A tyrosine on one of the target's strands lay midway along the binding site, with a ribbon of strands and loops to one side and an aromatic-rich patch of loop and helix to the other. The target was a DUF6431 domain-containing protein from Bacillota, and the sequence used may represent a single domain of it. The binder was a 78-residue minibinder that met this surface with two helices. All structures and binding outcomes described here are computed predictions, with no experimental measurement behind them.

Target sequence: MMIFYDFGLSVREYARRGKKNDFPDVDICPHCKGHIRLLRHGFYFRYAVTNNNVFSIPICRLRCPSCGKTVSIIPSFLLPYFQHTVATILIKLKHYFLYRKVIGYRQLLEFFNQRFRKNLTRIEMFFRDVGFRGVFPFNPKEKAIKLVEMLLALGKTPLLKRGIGHFPLNFMAS

Starting binder sequence: DFDRFEDEYFDQMEQFQRRFKILYQQLRRARNSGGDRRQIRRLERQLFRLDRLAFLRDREFFRRERAYDARRGRRIII

This is the structural model for those sequences.
Amino acid sequence: MMIFYDFGLSVREYARRGKKNDFPDVDICPHCKGHIRLLRHGFYFRYAVTNNNVFSIPICRLRCPSCGKTVSIIPSFLLPYFQHTVATILIKLKHYFLYRKVIGYRQLLEFFNQRFRKNLTRIEMFFRDVGFRGVFPFNPKEKAIKLVEMLLALGKTPLLKRGIGHFPLNFMAS
Amino acid sequence: DFDRFEDEYFDQMEQFQRRFKILYQQLRRARNSGGDRRQIRRLERQLFRLDRLAFLRDREFFRRERAYDARRGRRIII
């Protein structure tokens, strides 16, 4: 299982600190719901890809001593399953929507675009649920631009601290 | 059973990351040297294929984890 945590760090700084990051304690198992301190269970490495760099980052693993299940602590700058960071994906989409400009390579951008557009209504509904009262553009392209800009403005906020079952951009991973 | 599947998943992740790094470095060098457009497009296609495969495999792994947890019947009283 994955839990997302806001370390309050850039990708570069998180990668530089490596295993010395301040990883959170978890006192409730997300699998069995037991009130028990999860134990350190090593690390694995994965990439966090930005527009300019590829960083190798550690993912801290925890284990519930009661049910034996493992939990991965994922930095909040990542989405489920994507190697590219949240900010990188949003920047690529923004440039594509505003300027018809492809940053990186076209097939990856089309993959991101297809998944973003597929979930546009779910992303809009998230903002309604958190209290956005403004008017979204009727034109789908203009709506997509506005939602990307709103997501970028939101991007460092602790959405995870609000008990998030429905990250608006996590719908791209479905 | 699932423990072996989990171990295989992490081993495959390491293999994909090594290949991704090699291709990424090759693409950077080709772009910086004003390289052949055909080579650049081929490298881009290969990198995309790896990104897409990594995404699909991660999603399948966690889908199987959820299915495995449900079958173990943590709510057998239900």
């Amino acid at each position: 299982m994955m839990i997302f945590y806001d370390f309050g760090l850039s990708v570069r700084e998180y990668a530089r600190r490596g295993k010395k990051n301040d990883f959170p304690d978890v006192d409730i198992c997300p699998h069995c719901k037991g009130h028990i301190r999860l134990l350190r269970h090593g690390f694995y490495f994965r990439y966090a890809v930005t527009n300019n760099n590829v960083f190798s980052i550690p993912i801290c693993r925890l284990r519930c001593p009661s049910c034996g299940k493992t939990v991965s602590i994922i930095p909040s700058f990542l989405l489920p399953y994507f190697q590219h960071t949240v900010a990188t994906i949003l920047i690529k989409l923004k440039h594509y929507f505003l300027y018809r400009k492809v940053i990186g390579y076209r097939q990856l951008l089309e993959f991101f675009n297809q998944r973003f557009r597929k979930n546009l209504t779910r992303i809009e509904m998230f903002f309604r649920d958190v209290g956005f009262r403004g008017v979204f553009p009727f034109n789908p392209k203009e709506k997509a631009i506005k939602l990307v800009e709103m997501l970028l403005a939101l991007g460092k906020t602790p959405l995870l601290k609000r008990g998030i079952g429905h990250f608006p951009l996590n719908f791209m991973a479905s | 059973d699932f423990d072996r599947f989990e171990d295989e998943y992490f081993d495959q992740m390491e293999q994909f990351q090594r290949r991704f790094k090699i291709l990424y470095q090759q693409l950077r060098r080709a772009r910086n040297s004003g390289g052949d457009r055909r080579q650049i497009r081929r490298l881009e296609r290969q990198l995309f294929r790896l990104d897409r495969l990594a995404f699909l495999r991660d999603r399948e792994f966690f889908r199987r984890e959820r299915a495995y947890d449900a079958r173990r019947g943590r709510r057998i009283i239900i």

Each trial made one substitution in the incumbent, the best design up to that point, and was judged against it.

Trial 1 introduced F55→Y in the binder's second helix, where the phenylalanine had rested against target Y81, F82, F111 and A173. With this substitution in place, the incumbent was predicted to remain the better binder. The tyrosine retained the aromatic neighbours and formed hydrogen bonds to target R115 and the backbone of A173. These bonds may not have repaid the cost of stripping water from a hydroxyl in a largely nonpolar pocket.

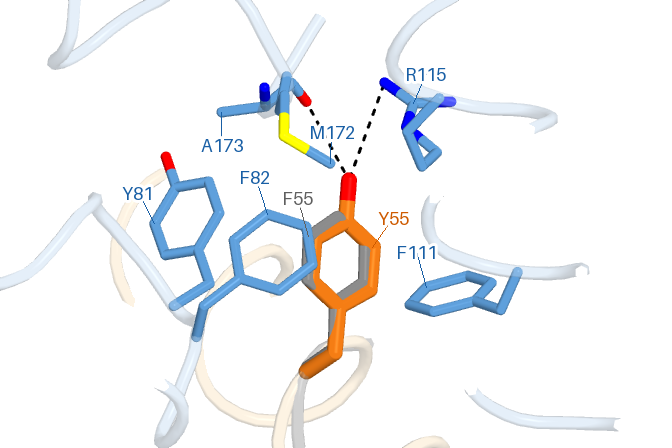
F55→Y beside target Y81, F82, F111, R115 and A173, with the old side chain in gray, the new one in orange and target residues in blue. Here and below, any dashes link polar atoms that lie close in one sampled model; only those that persist from model to model count as bonds in the text.

Trial 2 placed F55→I in the same pocket, exchanging the ring for a branched aliphatic group. The predicted effect was a weaker interaction with the target. Isoleucine still reached target Y81, F82 and F111 but not A173, and on the other helix binder F20 lost contact with target Y47 and V54. Together with the tyrosine result, this suggested that the pocket preferred a side chain both flat and wholly nonpolar. Phenylalanine was retained.

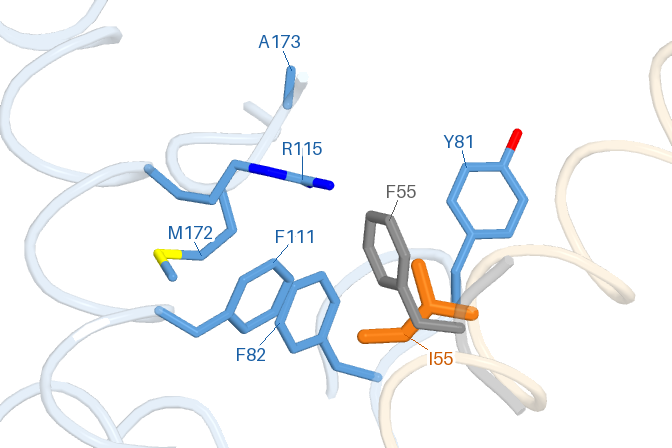
F55→I among target Y81, F82, F111 and A173.

In trial 3, L47→Y replaced a second-helix leucine that lay against target Y105. Swapped into the incumbent, the change impaired predicted binding. The new ring left Y105 for target H84, which it touched and hydrogen-bonded. The larger, more polar residue may have fitted this space less well than leucine, despite the added bond.

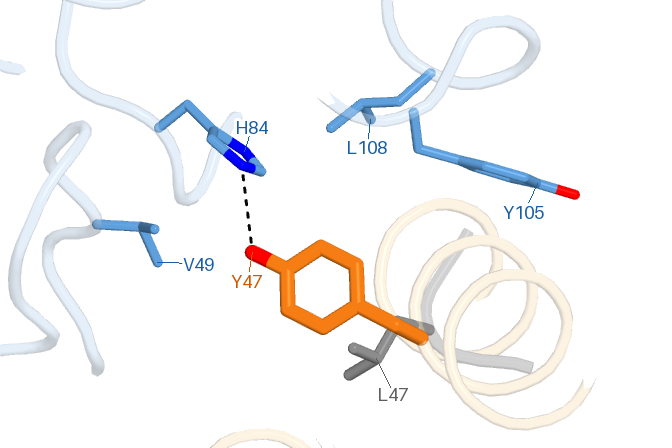
L47→Y with target V49, H84, Y105 and L108.

Trial 4 made F62→S further along the second helix, removing a ring that had covered target M1, M2 and Y81. The resulting design was predicted to roughly match the incumbent, which was kept. Serine gave up the methionines but stayed against Y81 and hydrogen-bonded to it. Either that bond offset the lost packing or the ring had contributed little.

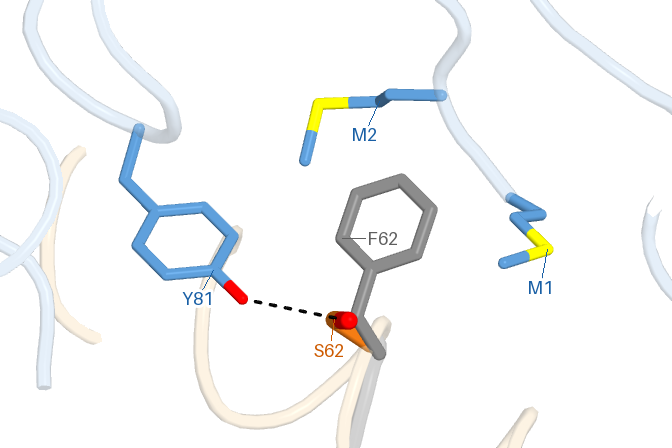
F62→S next to target M1, M2 and Y81.

Trial 5 tested D58→S, at a second-helix aspartate that also touched target Y81. The substitution was computed to weaken the interaction. Serine preserved the Y81 contact, but on the first helix binder M13 parted from target Y44, and binder Q17 and F20 each lost an interaction with target Y47. Target R46 lay nearby, so the negative charge may have helped to seat the binder beside it.

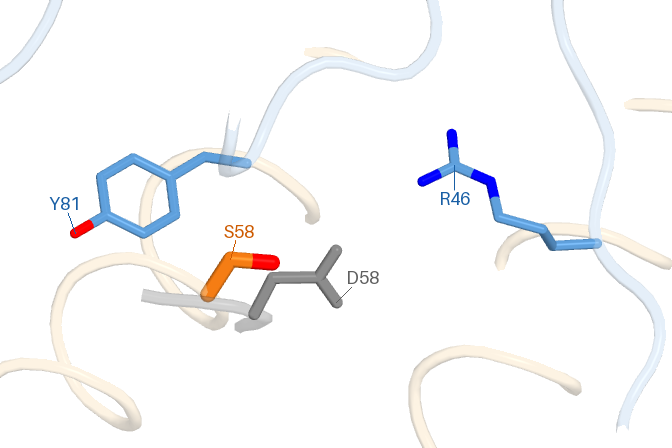
D58→S with target R46 and Y81.

Trial 6 moved to the first helix with Q17→T. The glutamine had hydrogen-bonded to the backbone of target F45, lain against R46 and Y47, and bonded to Y47 through its own backbone. Placed in the incumbent, the substitution boosted predicted binding, and it was carried forward. Threonine kept the R46 and Y47 contacts, reached target S56 and hydrogen-bonded to the backbone of Y47. One turn away, binder E14 gained contact with target Y44 and F45, including a bond to the F45 backbone, although binder D51 lost its bond to target Q83. A shorter polar side chain probably let the helix settle closer to the strand while still satisfying its exposed backbone.

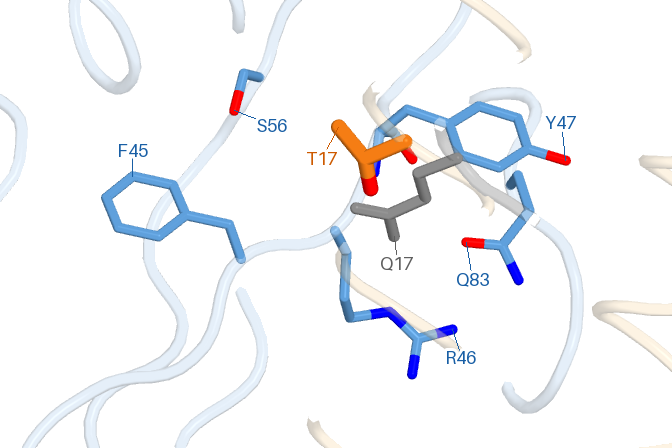
Q17→T against target F45, R46, Y47 and S56.

In trial 7, A54→K lengthened a second-helix alanine that sat against target Y47 and Q83. The variant was expected to bind about as well as the incumbent and was not adopted. Lysine touched Q83 but brought a positive charge close to target R46. Binder F16 and F20 gained contact with Q83, and binder K21 with Y47, whereas binder M13 and E14 lost contact with target Y44. The gains and losses apparently cancelled.

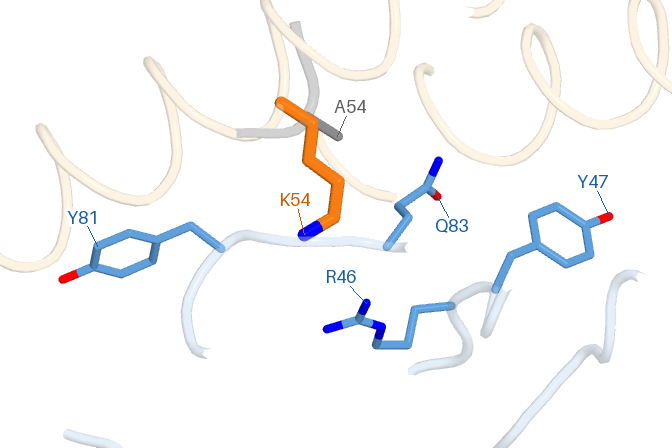
A54→K near target R46, Y47, Y81 and Q83.

Trial 8 applied M13→L to the first helix, where methionine lay across target Y44 and R46. The interaction was predicted to become much weaker. Leucine reached only Y44, and the neighbouring binder E14 lost its packing on target Y44 and F45 along with its bond to the F45 backbone. Although both residues are hydrophobic, leucine is shorter and branched, and it may have been unable to lie along the strand as the flexible methionine did.

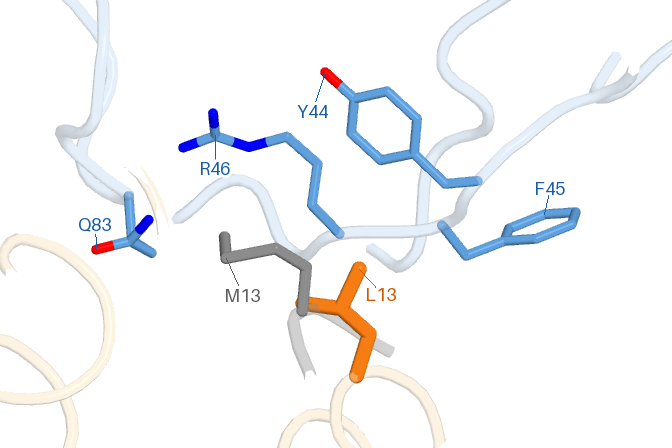
M13→L beside target Y44, F45 and R46.

Trial 9 made E44→Q, neutralising a second-helix glutamate that leaned on target Y105. In the model the change strengthened binding, and the design bearing Q17→T/E44→Q became the incumbent. Glutamine made the same Y105 contact. Elsewhere, binder T17 gained a hydrogen bond to the backbone of target F45, binder E6 and K21 came against target T70 and S56 respectively, and binder D51 left target L108. The local contacts did not explain the gain, although a neutral amide may be easier than a carboxylate to shield from water against an aromatic ring.

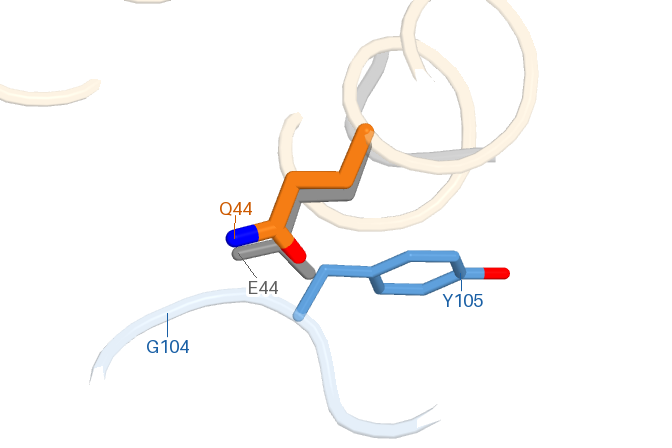
E44→Q with target G104 and Y105.

Trial 10 examined F20→Y, at a first-helix ring seated on target Y47, V49 and V54. The prediction placed the variant about level with the incumbent, which stood. Tyrosine kept the same partners, suggesting that the ring provided the packing and that there was room for a hydroxyl.

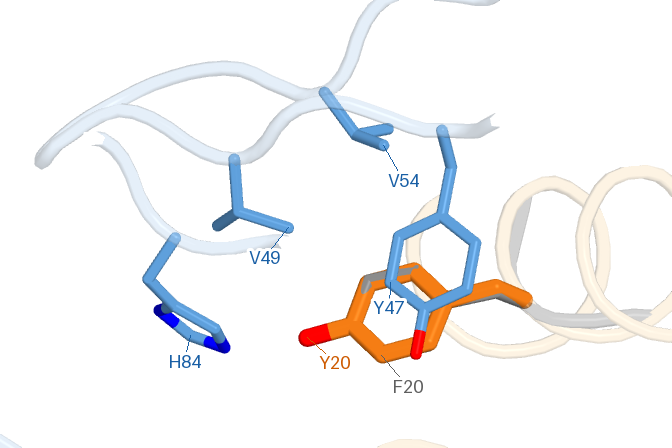
F20→Y on target Y47, V49 and V54.

In trial 11, E65→D shortened a second-helix glutamate that touched target M1 and H31 and hydrogen-bonded to the M1 backbone. The substitution left the modelled interaction essentially unchanged and was not kept. Aspartate preserved the M1 interactions and traded H31 for a salt bridge with target K69. Either acid seemed able to find partners at this edge of the site.

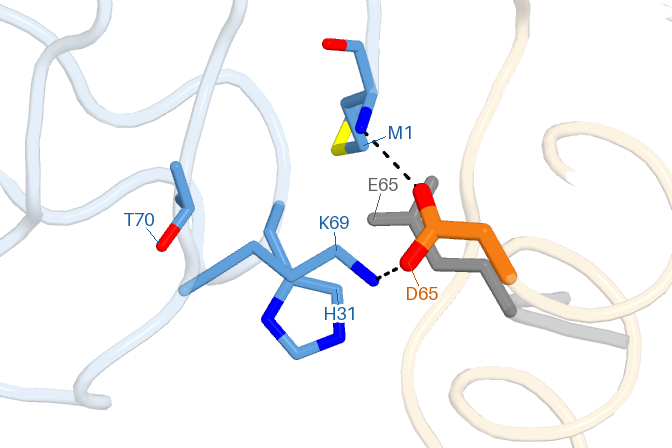
E65→D among target M1, H31 and K69.

Trial 12 returned to the phenylalanine on target Y47, V49 and V54 with F20→L. Introduced into the incumbent, the change severely impaired predicted binding. Leucine touched target Y47 and Q83 but neither valine. Binder Y24 picked up Y47 and V49, while binder Y9, M13 and E14 lost interactions with target R46, Y44 and F45, respectively. Since tyrosine had been tolerated, a broad ring was probably needed to span this surface and keep the first helix in register.

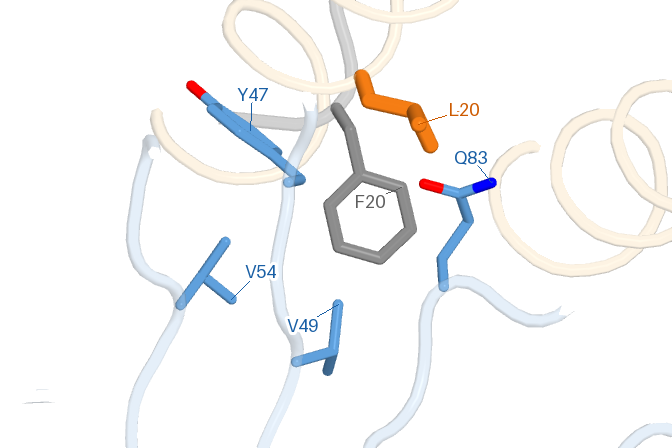
F20→L with target Y47, V49, V54 and Q83.

Trial 13 made F10→Y near the start of the first helix, where the ring lay against target Y44 and R61. The variant was computed to be on a par with the incumbent, so phenylalanine stayed. Both contacts persisted and the hydroxyl gained no bond to the target, consistent with a position served equally by either ring.

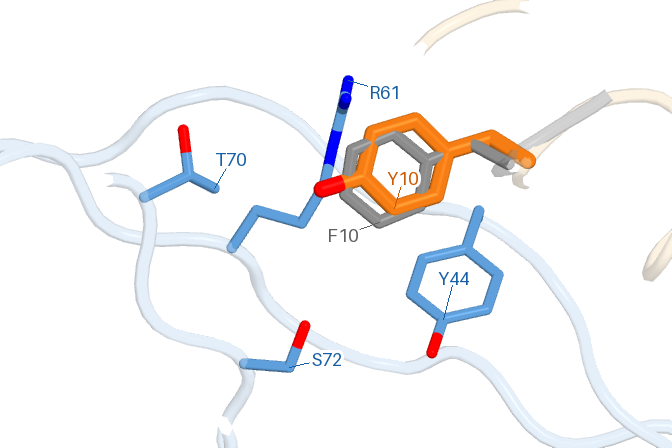
F10→Y next to target Y44 and R61.

Trial 14 made the reverse exchange, Y24→F, at a first-helix tyrosine that touched target N53 and V54 and hydrogen-bonded to the backbone of N52 and N53. The predicted interaction was little altered, and the incumbent was retained. Phenylalanine lost those bonds but packed against N52, N53 and V54. Hydrogen bonds to an exposed loop compete with water, which may explain why they were dispensable.

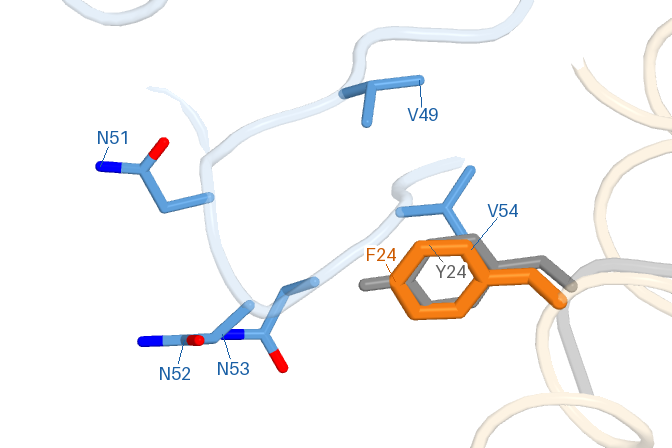
Y24→F beside target N52, N53 and V54.

Trial 15 repeated M13→L in the incumbent that now carried Q44, where the methionine touched only target Y44. In this background the change again reduced predicted binding, though less drastically. Leucine kept the Y44 contact, but binder E14 once more lost its packing on Y44 and its bond to the backbone of target F45, and binder Y9 lost its bond to target R46. The recurrence suggested that the shape of residue 13 mattered for positioning its neighbours.

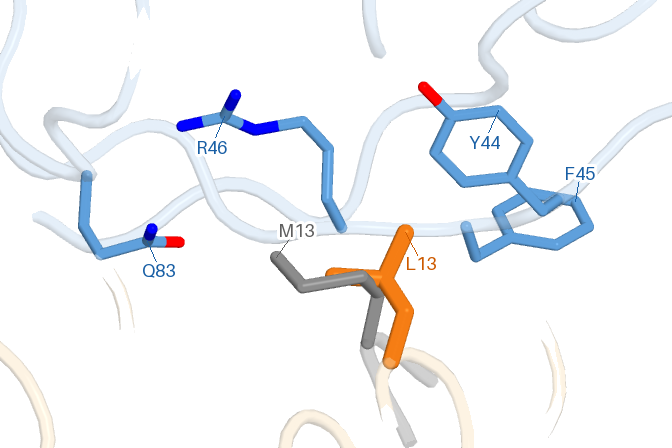
M13→L in the Q44 background, with target Y44, F45 and R46.

Trial 16 tested R45→Q, at a second-helix arginine that only grazed target Y105. The variant was predicted to bind about as well as the incumbent and did not replace it. Glutamine made equally marginal contact, so the position probably contributed little.

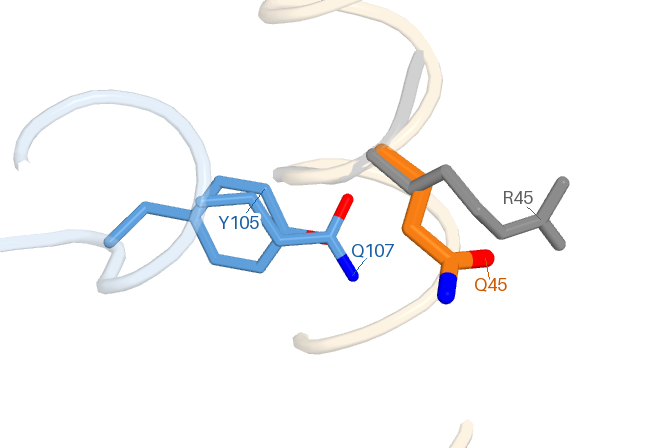
R45→Q near target Y105 and Q107.

The best design overall carried Q17→T/E44→Q. It was predicted to bind far better than the starting design, and its interface was modelled with confidence.

Final binder sequence: DFDRFEDEYFDQMEQFTRRFKILYQQLRRARNSGGDRRQIRRLQRQLFRLDRLAFLRDREFFRRERAYDARRGRRIII

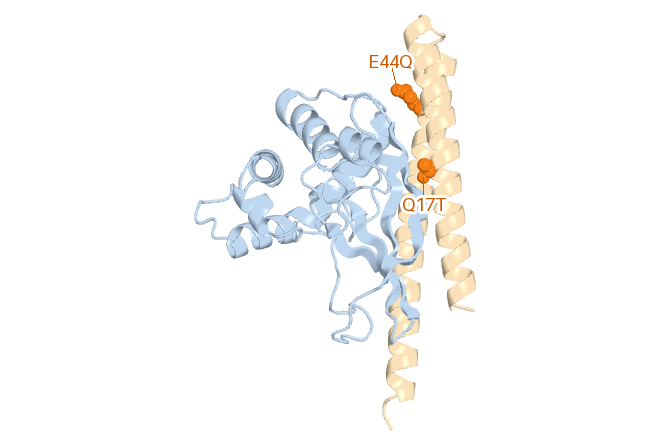
The whole final complex, with the target in pale blue, the binder in pale orange and the substituted side chains T17 and Q44 as orange spheres.

Overall, the predictions favored a first helix held closely against the target strand running from Y44 to V49. This called for methionine rather than leucine at binder position 13, threonine rather than glutamine at 17 to bond with the strand's backbone, and an aromatic ring at 20 to cover target Y47, V49 and V54. On the second helix, they favored phenylalanine at 55 in the pocket formed by target Y81, F82 and F111, and aspartate at 58, which formed a salt bridge with target R46 in the final model. They also favored a neutral glutamine at 44 against target Y105, and leucine over tyrosine at 47. Binder F48 lay against target Y105, Q107, L108 and F111 but was never varied, so its importance remained untested.

Binder positions 10, 24, 45, 54, 62 and 65 tolerated the substitutions tried, with no predicted gain. The changes most strongly disfavored were leucine at 13 or 20, followed by tyrosine or isoleucine at 55, tyrosine at 47 and serine at 58. In these models, an added hydrogen bond was no substitute for a side chain whose shape suited the target's surface.